# Side-chain requirements of a nanobody modelled against a DUF3240 protein

The starting design is a 116-residue nanobody (VHH) that rests all three complementarity-determining regions (CDRs) and part of its framework against a DUF3240 domain-containing protein from Curvibacter. Every structure and every effect on binding described here comes from computation, not experiment.

Target sequence: MSPVHLEPSMCLLTLSLPQALEETLLDALQALSEHPGPYTVLQGQSLGAGVDLPSAMEQVRGRARRTLVLTVLAQSTVPALIQALQASVPHPDISWWTAPLLQHGRLA

Starting design: QLQLVESGGGLVQAGGSMRLSCAASGSIKDYNMGWHRQAPGKQRELVAAIIASIPTYDDSVKGRFTISRDNTKNTVYLQMNSLKVEDTAVYYCARLVFNPFEDPYWGQGTQVTVSS

Co-folded model of the target and the binder:
Amino acid sequence: MSPVHLEPSMCLLTLSLPQALEETLLDALQALSEHPGPYTVLQGQSLGAGVDLPSAMEQVRGRARRTLVLTVLAQSTVPALIQALQASVPHPDISWWTAPLLQHGRLA
Amino acid sequence: QLQLVESGGGLVQAGGSMRLSCAASGSIKDYNMGWHRQAPGKQRELVAAIIASIPTYDDSVKGRFTISRDNTKNTVYLQMNSLKVEDTAVYYCARLVFNPFEDPYWGQGTQVTVSS
């Protein structure tokens, strides 16, 4: 049993992007990682203040189609990955954030 | 398991230059490699990395530091120019891994002290 820590070593990285950029971002992640993934990809819609509507269909609907890409990695490595992604996919509509994990593991 | 040994640190006056080396126990040509540093009382932070063969740098060191590698010698370098007192830290070489099942591989670190 590991001792309780105040600063977790692992975090959940979430990338939010226009759905049209999904393949481009996933290809970049695969190219930048020697042991890629796993990545969990979710698709949905966003609305409200500050949401860009890049296509005519989205402008009619008032909702943007978004992709979320989720992955877990060591907190210390996140800056390097983000800087590499900024160099390869410098798109203003791609945003990211991290959340610390208290614990992680496999069931088997 | 890959082992990383840093060398080249020491005392240097502000404005001076220093080159750090990171000798790996095996091939690094396909690995993402980086330098981080940790000042007293602070968290370890990224300095520079080579990710998919492309160098990247923290904004605080851009234009002053250069990361490079020599795959025939299995060695990563950090050339540090125009050193500032705030660059004082222990510098660590790392193999960076971006997945939940492997920790980054760290060297033992080398002390860099910049005096005014």

Residues are numbered sequentially along each chain, not by an antibody scheme. In CDR1, Tyr31 and Asn32 meet target Glu34. In CDR2, Ile51 and Ala52 lie against target Leu32, while Thr56 and Tyr57 engage target Gln83. CDR3 forms a salt bridge from Arg95 to target Glu34 and spreads across the surface formed by target His35, Pro38, Val72, Leu73 and Thr77. Framework residues His36, Leu46 and Trp106 touch the target's helical stretch from Ser76 to Ala80. This design is the initial running best, and each variant is made from the running best and compared with it.

## 1. F101N

Phe101 in CDR3 lies against target Pro38 and Arg106, and F101N replaces its ring with a small polar amide. The mutation is predicted to be strongly unfavorable and is not kept. The variant cannot be placed reliably on the target. An aromatic face suits both a proline ring and an arginine side chain, and asparagine probably covers too little of either.

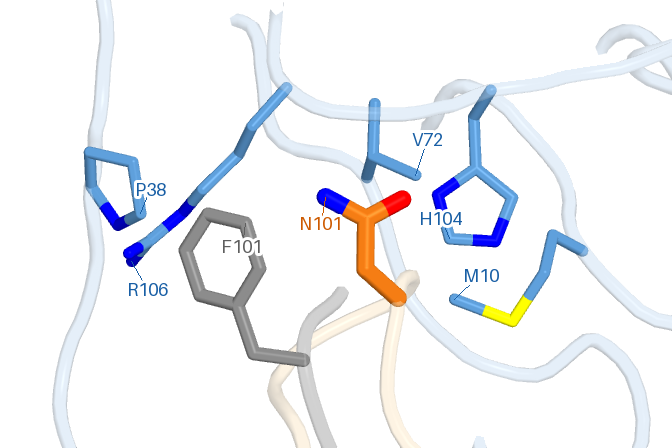
F101N laid onto the earlier design's pose near target Pro38 and Arg106, with the old side chain gray, the new one orange and target residues blue. Only one of the repeated predictions is pictured each time, with dashes for its possible hydrogen bonds; only those that persist from model to model count as bonds in the text.

## 2. D58Y

Asp58 in CDR2 only grazes target Gln83, and D58Y exchanges its carboxylate for a bulky phenol. In the modelled complex, this variant binds far less favorably than the running best. No dependable pose emerges, and the marginal original contact does not explain so large a loss.

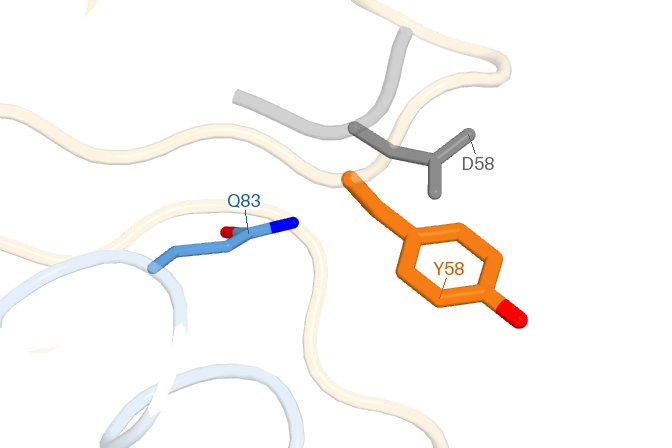
D58Y beside target Gln83.

## 3. F98T

Phe98 in CDR3 sits among target Ser33, Leu73, Thr77 and Leu81, where a loop, a strand and a helix meet. Relative to the running best, F98T makes the predicted interaction much weaker and leaves the binding geometry uncertain. The short threonine side chain presumably cannot span the largely nonpolar space that the ring occupies.

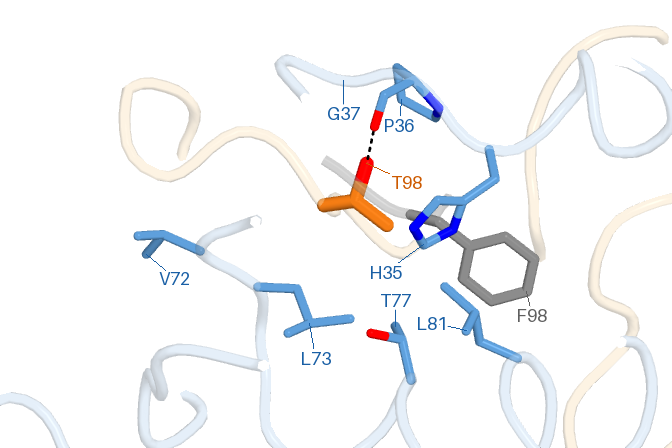
F98T among target residues including Leu73, Thr77 and Leu81.

## 4. F98I

F98I replaces the same ring, next to target Leu73 and Leu81, with a branched hydrocarbon. Computed binding is greatly weakened relative to the running best, again without a trustworthy pose. Hydrophobicity alone therefore seems insufficient, and the size or flatness of phenylalanine may be what matters.

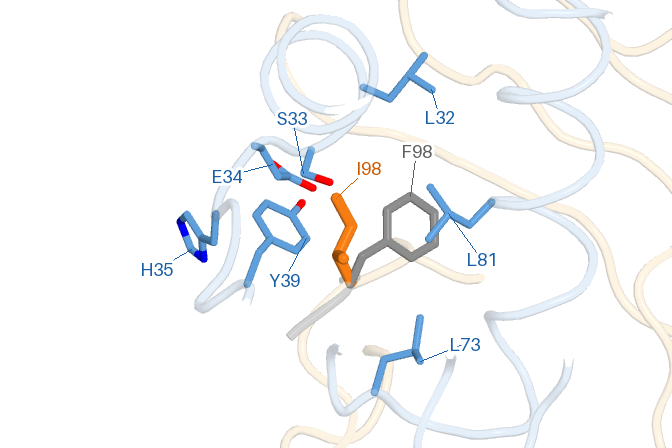
F98I laid onto the earlier design's pose, near target Ser33, Leu73 and Leu81.

## 5. I51L

Ile51 in CDR2 contacts two helical target residues, Leu32 and Ala84. I51L preserves its size and nonpolar character but moves the branch one carbon outward. The variant's expected affinity is far lower than that of the running best. Its placement is unresolved, but such sensitivity to an isomer suggests that this site depends on exact shape.

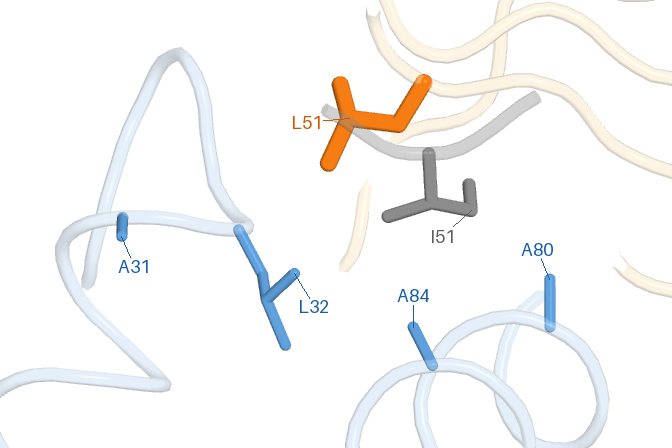
I51L laid onto the earlier design's pose, with target Ala31, Leu32, Ala80 and Ala84.

## 6. E102S

Glu102 in CDR3 forms a hydrogen bond with His35 in a target loop, and E102S substitutes a short, neutral side chain. When introduced into this binder, the mutation severely impairs predicted binding, so the starting design remains the running best. No reliable pose is obtained. The serine hydroxyl is plausibly a poor substitute for a carboxylate as the histidine's partner.

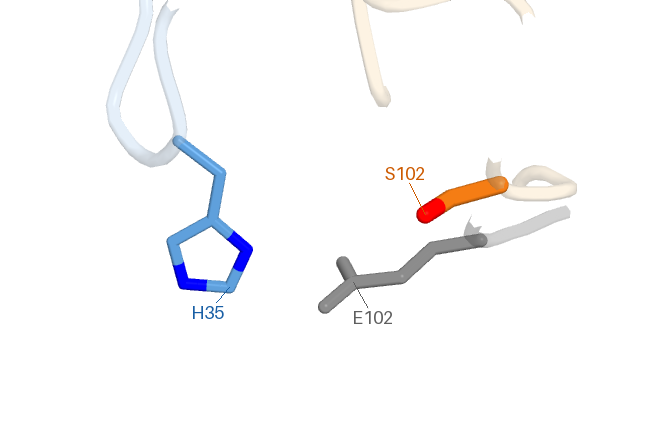
E102S laid onto the earlier design's pose, beside target His35.

## 7. L96V

Leu96 in CDR3 makes only glancing contact with target Glu34, Thr77 and Ala80, and L96V shortens it by one carbon. The prediction is favorable, and this variant becomes the running best.

Val96 settles against target Thr77, and the whole pose shifts. In CDR2, Ile54 gains contact with target Ala84 and Ala87, and Thr56 with target Ala80. In the framework, His36 loses its hydrogen bond to the backbone of target Ser76, and Leu46 leaves target Pro79 and Ala80. The smaller residue may let CDR2 seat more closely on the helix, outweighing these losses.

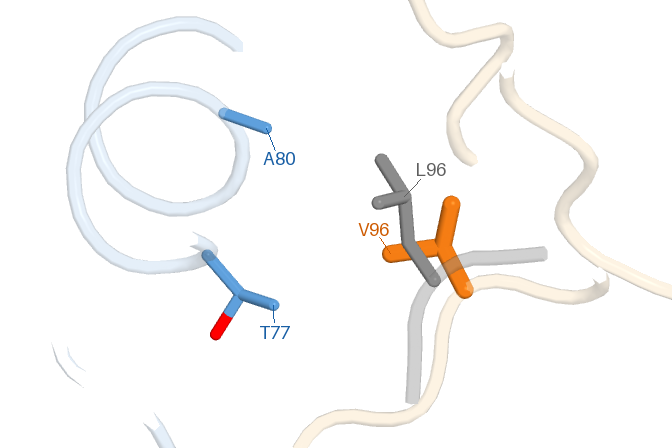
L96V with target Thr77 and Ala80.

## 8. N99D

In the shifted pose, Asn99 of CDR3 lightly touches target His35, Gly37, Val72 and Leu73. N99D adds a negative charge with little change in shape. In the model, the variant binds about as favorably as the running best and is not carried forward.

Asp99 brushes target Gly37 and Pro38. Among other changes, binder Gln43 gains a hydrogen bond to target Ser9, while binder Phe98 loses contact with target Leu73. A small polar residue seems adequate here, charged or not.

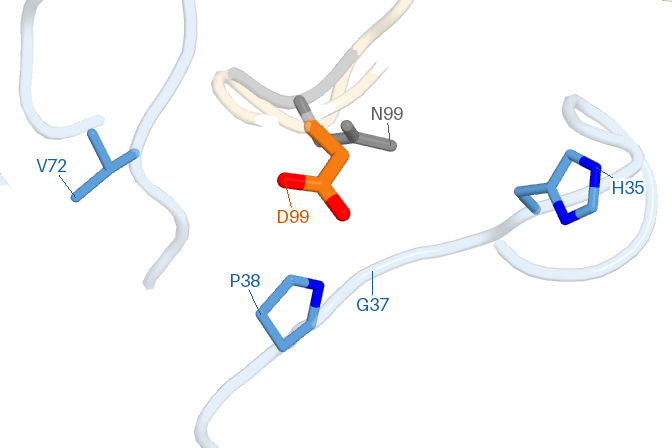
N99D near target His35, Gly37, Pro38 and Val72.

## 9. F98L

Binder Phe98 now rests on target Leu73, Thr77 and Leu81. F98L introduces a side chain that branches at the same carbon but lacks the ring. The mutation makes the computed interaction much weaker than that of the running best, with no credible pose. Taken with threonine and isoleucine, this result points to a need for a large, flat aromatic group.

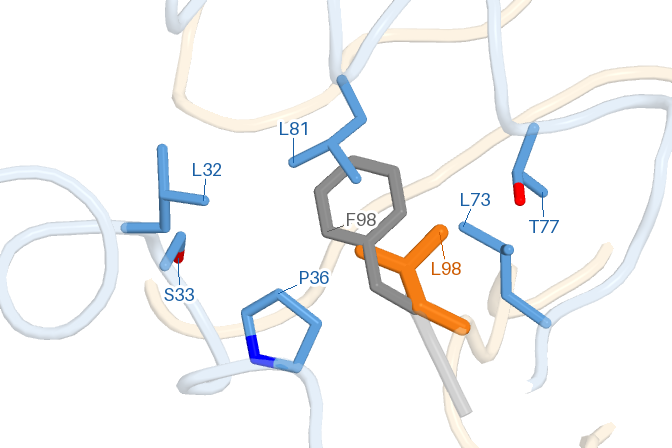
F98L among target residues including Leu73, Thr77 and Leu81.

## 10. D30N

Asp30 in CDR1 lies at the edge of the interface, just reaching target Glu34, and D30N removes its charge. Predicted binding is weakened relative to the running best, although neutralizing an acid near another acid might be expected to help. Asn30 keeps the same faint contact, so the contacts offer no explanation.

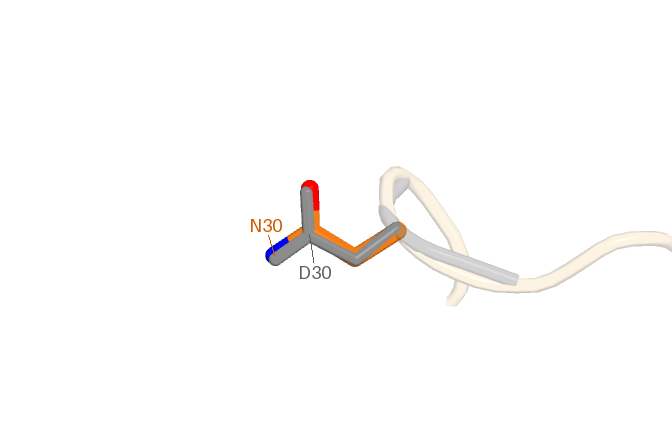
D30N, with no target residue close enough to be drawn.

## 11. I54F

Ile54 in CDR2 covers target Ala84 and Ala87, and I54F enlarges it to an aromatic ring. The modelled affinity appears about the same as that of the running best, and isoleucine stays. Phe54 retains both contacts and also reaches target Leu32 and Ser88. The site apparently has room for extra bulk but does not reward it.

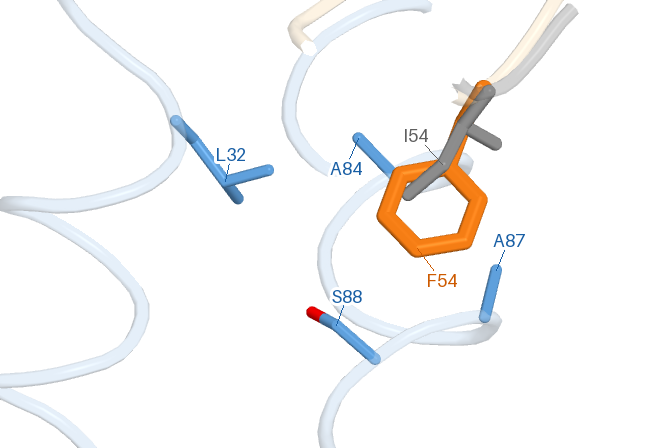
I54F with target Leu32, Ala84, Ala87 and Ser88.

## 12. Y57M

Tyr57 in CDR2 makes a backbone hydrogen bond to target Gln83, and Y57M gives it a flexible thioether side chain. Introduced into the running best, the mutation has essentially no effect on predicted binding and is not retained. Met57 makes the same bond, probably because a main-chain interaction depends little on the attached side chain.

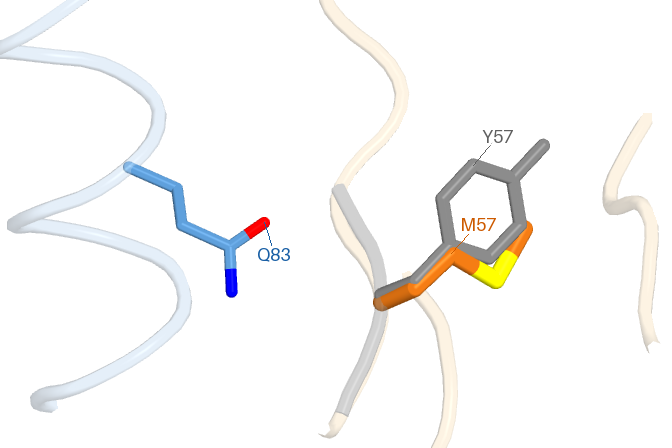
Y57M beside target Gln83.

## 13. E102D

Binder Glu102 lies against target His35 and hydrogen-bonds to it, but also sits close to the like-charged target Glu34. E102D shortens the side chain by one methylene. The computed effect is favorable, making L96V+E102D the running best.

Asp102 preserves both interactions with the histidine without the close approach to target Glu34, which suggests relief of repulsion. Given the serine result, the carboxylate itself seems worth keeping. Elsewhere, binder Asn99 gains packing against target Gly37, while binder Phe98 and Pro100 lose contact with target Leu73 and Met10, respectively.

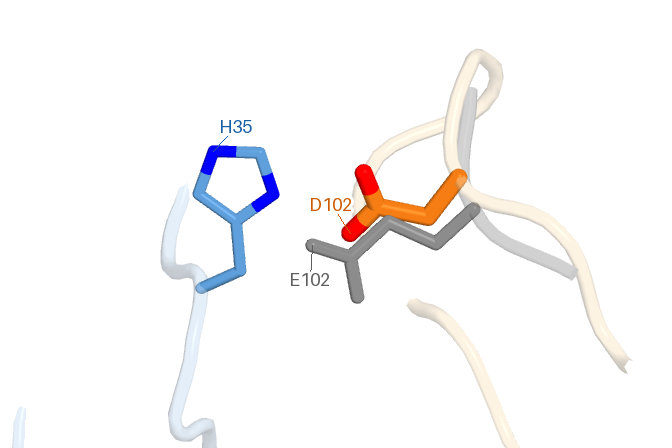
E102D beside target His35.

## 14. P100A

Pro100 in CDR3 rests on Val72 in a target strand. P100A removes the ring and its constraint on the backbone. In the modelled complex, the variant binds more favorably than the running best, and the mutation is carried forward.

Ala100 only skims target Met10, Val72 and His104, but its neighbors Phe98 and Phe101 regain contact with target Leu73 and Pro38, respectively. Binder Asn99 loses its packing and hydrogen bond with target Gly37, and binder Ile51 leaves target Ala80. A less constrained loop may seat its two aromatic rings well enough to compensate.

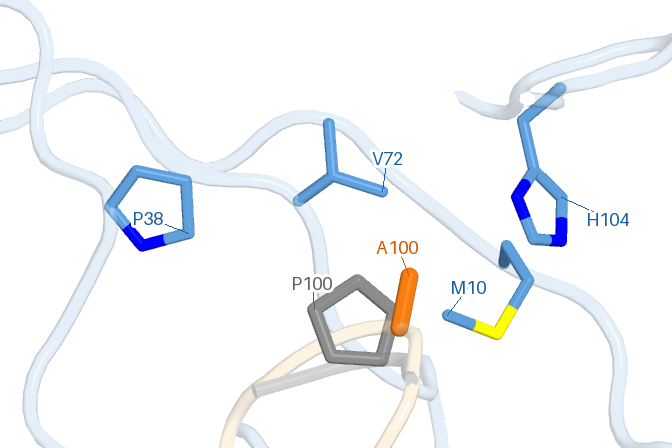
P100A near target Met10, Pro38, Val72 and His104.

## 15. A52W

Ala52 in CDR2 sits against target Leu32, and A52W replaces its methyl group with the largest side chain. Relative to the running best, the mutation makes the predicted interaction far weaker. The variant has no well-defined pose, most likely because the indole cannot fit where CDR2 approaches the target helix so closely.

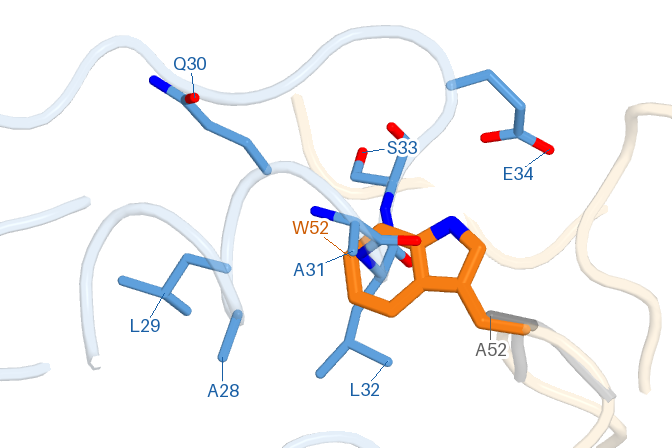
A52W laid onto the earlier design's pose, along target Ala28 to Glu34.

## 16. V97S

Val97 in CDR3 has only marginal contact with target Thr77, and V97S makes it smaller and polar. Computed binding is greatly weakened relative to the running best.

Ser97 keeps that marginal contact, and binder Asn99, Ala100 and Phe101 even gain interactions with target Gly37, Val72 and Gly105, respectively. The contacts thus do not account for the loss. One possibility is that valine supports the conformation of CDR3.

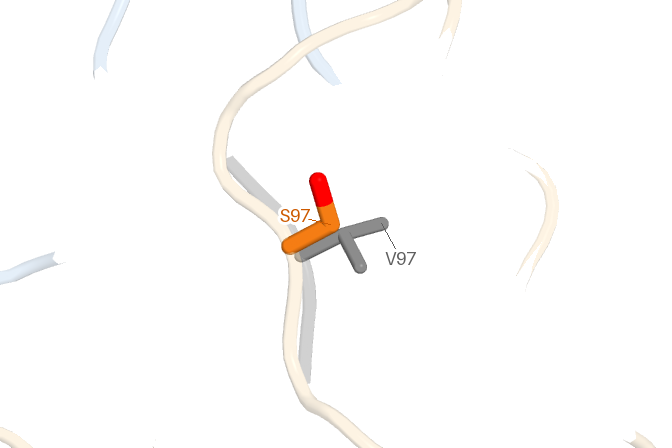
V97S, with no target residue near enough to be drawn.

## 17. N99Y

In the running best, binder Asn99 hydrogen-bonds to the backbone of target His35. N99Y puts a long aromatic side chain in its place. The variant's expected affinity is much lower, and asparagine stays.

Tyr99 lies against target Pro38 and hydrogen-bonds to target Arg106. However, binder Phe101 exchanges target Pro38 for Gly105 and Arg106, and binder Asp102 loses both interactions with target His35. Since the compact aspartate is tolerated at this position, tyrosine's bulk probably disrupts neighboring contacts worth more than those it adds.

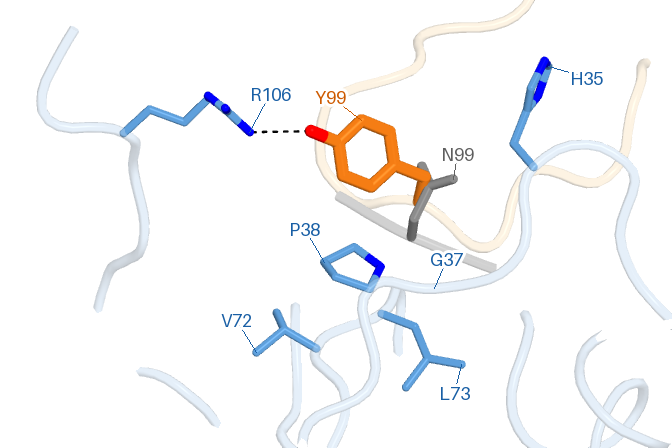
N99Y among target residues including His35, Pro38 and Arg106.

## The best design and what the target favors

The best design overall is L96V+P100A+E102D, which is predicted to bind far better than the starting design and has a confidently modelled interface.

Final sequence: QLQLVESGGGLVQAGGSMRLSCAASGSIKDYNMGWHRQAPGKQRELVAAIIASIPTYDDSVKGRFTISRDNTKNTVYLQMNSLKVEDTAVYYCARVVFNAFDDPYWGQGTQVTVSS

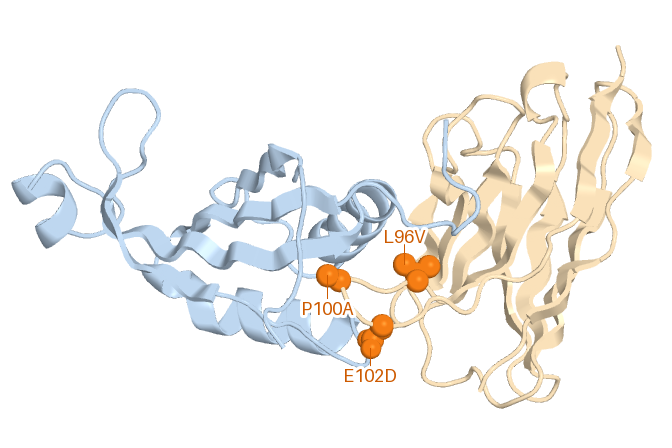
The final complex, with the target pale blue, the binder pale orange and the side chains of L96V+P100A+E102D as orange spheres.

The predictions favor a CDR3 with two aromatic anchors: Phe98 against target Leu73, Thr77 and Leu81, and Phe101 against target Pro38. They also favor a short acid at binder position 102, which engages target His35 while staying clear of target Glu34. Around these anchors, compact residues do best, namely valine at 96, asparagine or aspartate at 99, and alanine at 100.

In CDR2, the preferred surface is nonpolar and closely fitted, with Ile51 against target Leu32 and Ala84 and the small Ala52 beside it. Position 54 accepts isoleucine or phenylalanine, and position 57, which bonds through its backbone, accepts tyrosine or methionine. The final interface also includes binder Tyr31 and Asn32 at target Glu34, binder Arg95 at target His35, and binder Leu46 and Thr56 along the target helix, although no variant tests their importance.

The predictions disfavor replacing either aromatic anchor with a smaller side chain, shifting the branch at binder position 51, adding bulk at 52 or 99, and removing the carboxylate at 102. They also favor keeping binder Asp30, Asp58 and Val97, where the substitutions tried lower predicted binding even though these residues scarcely reach the target.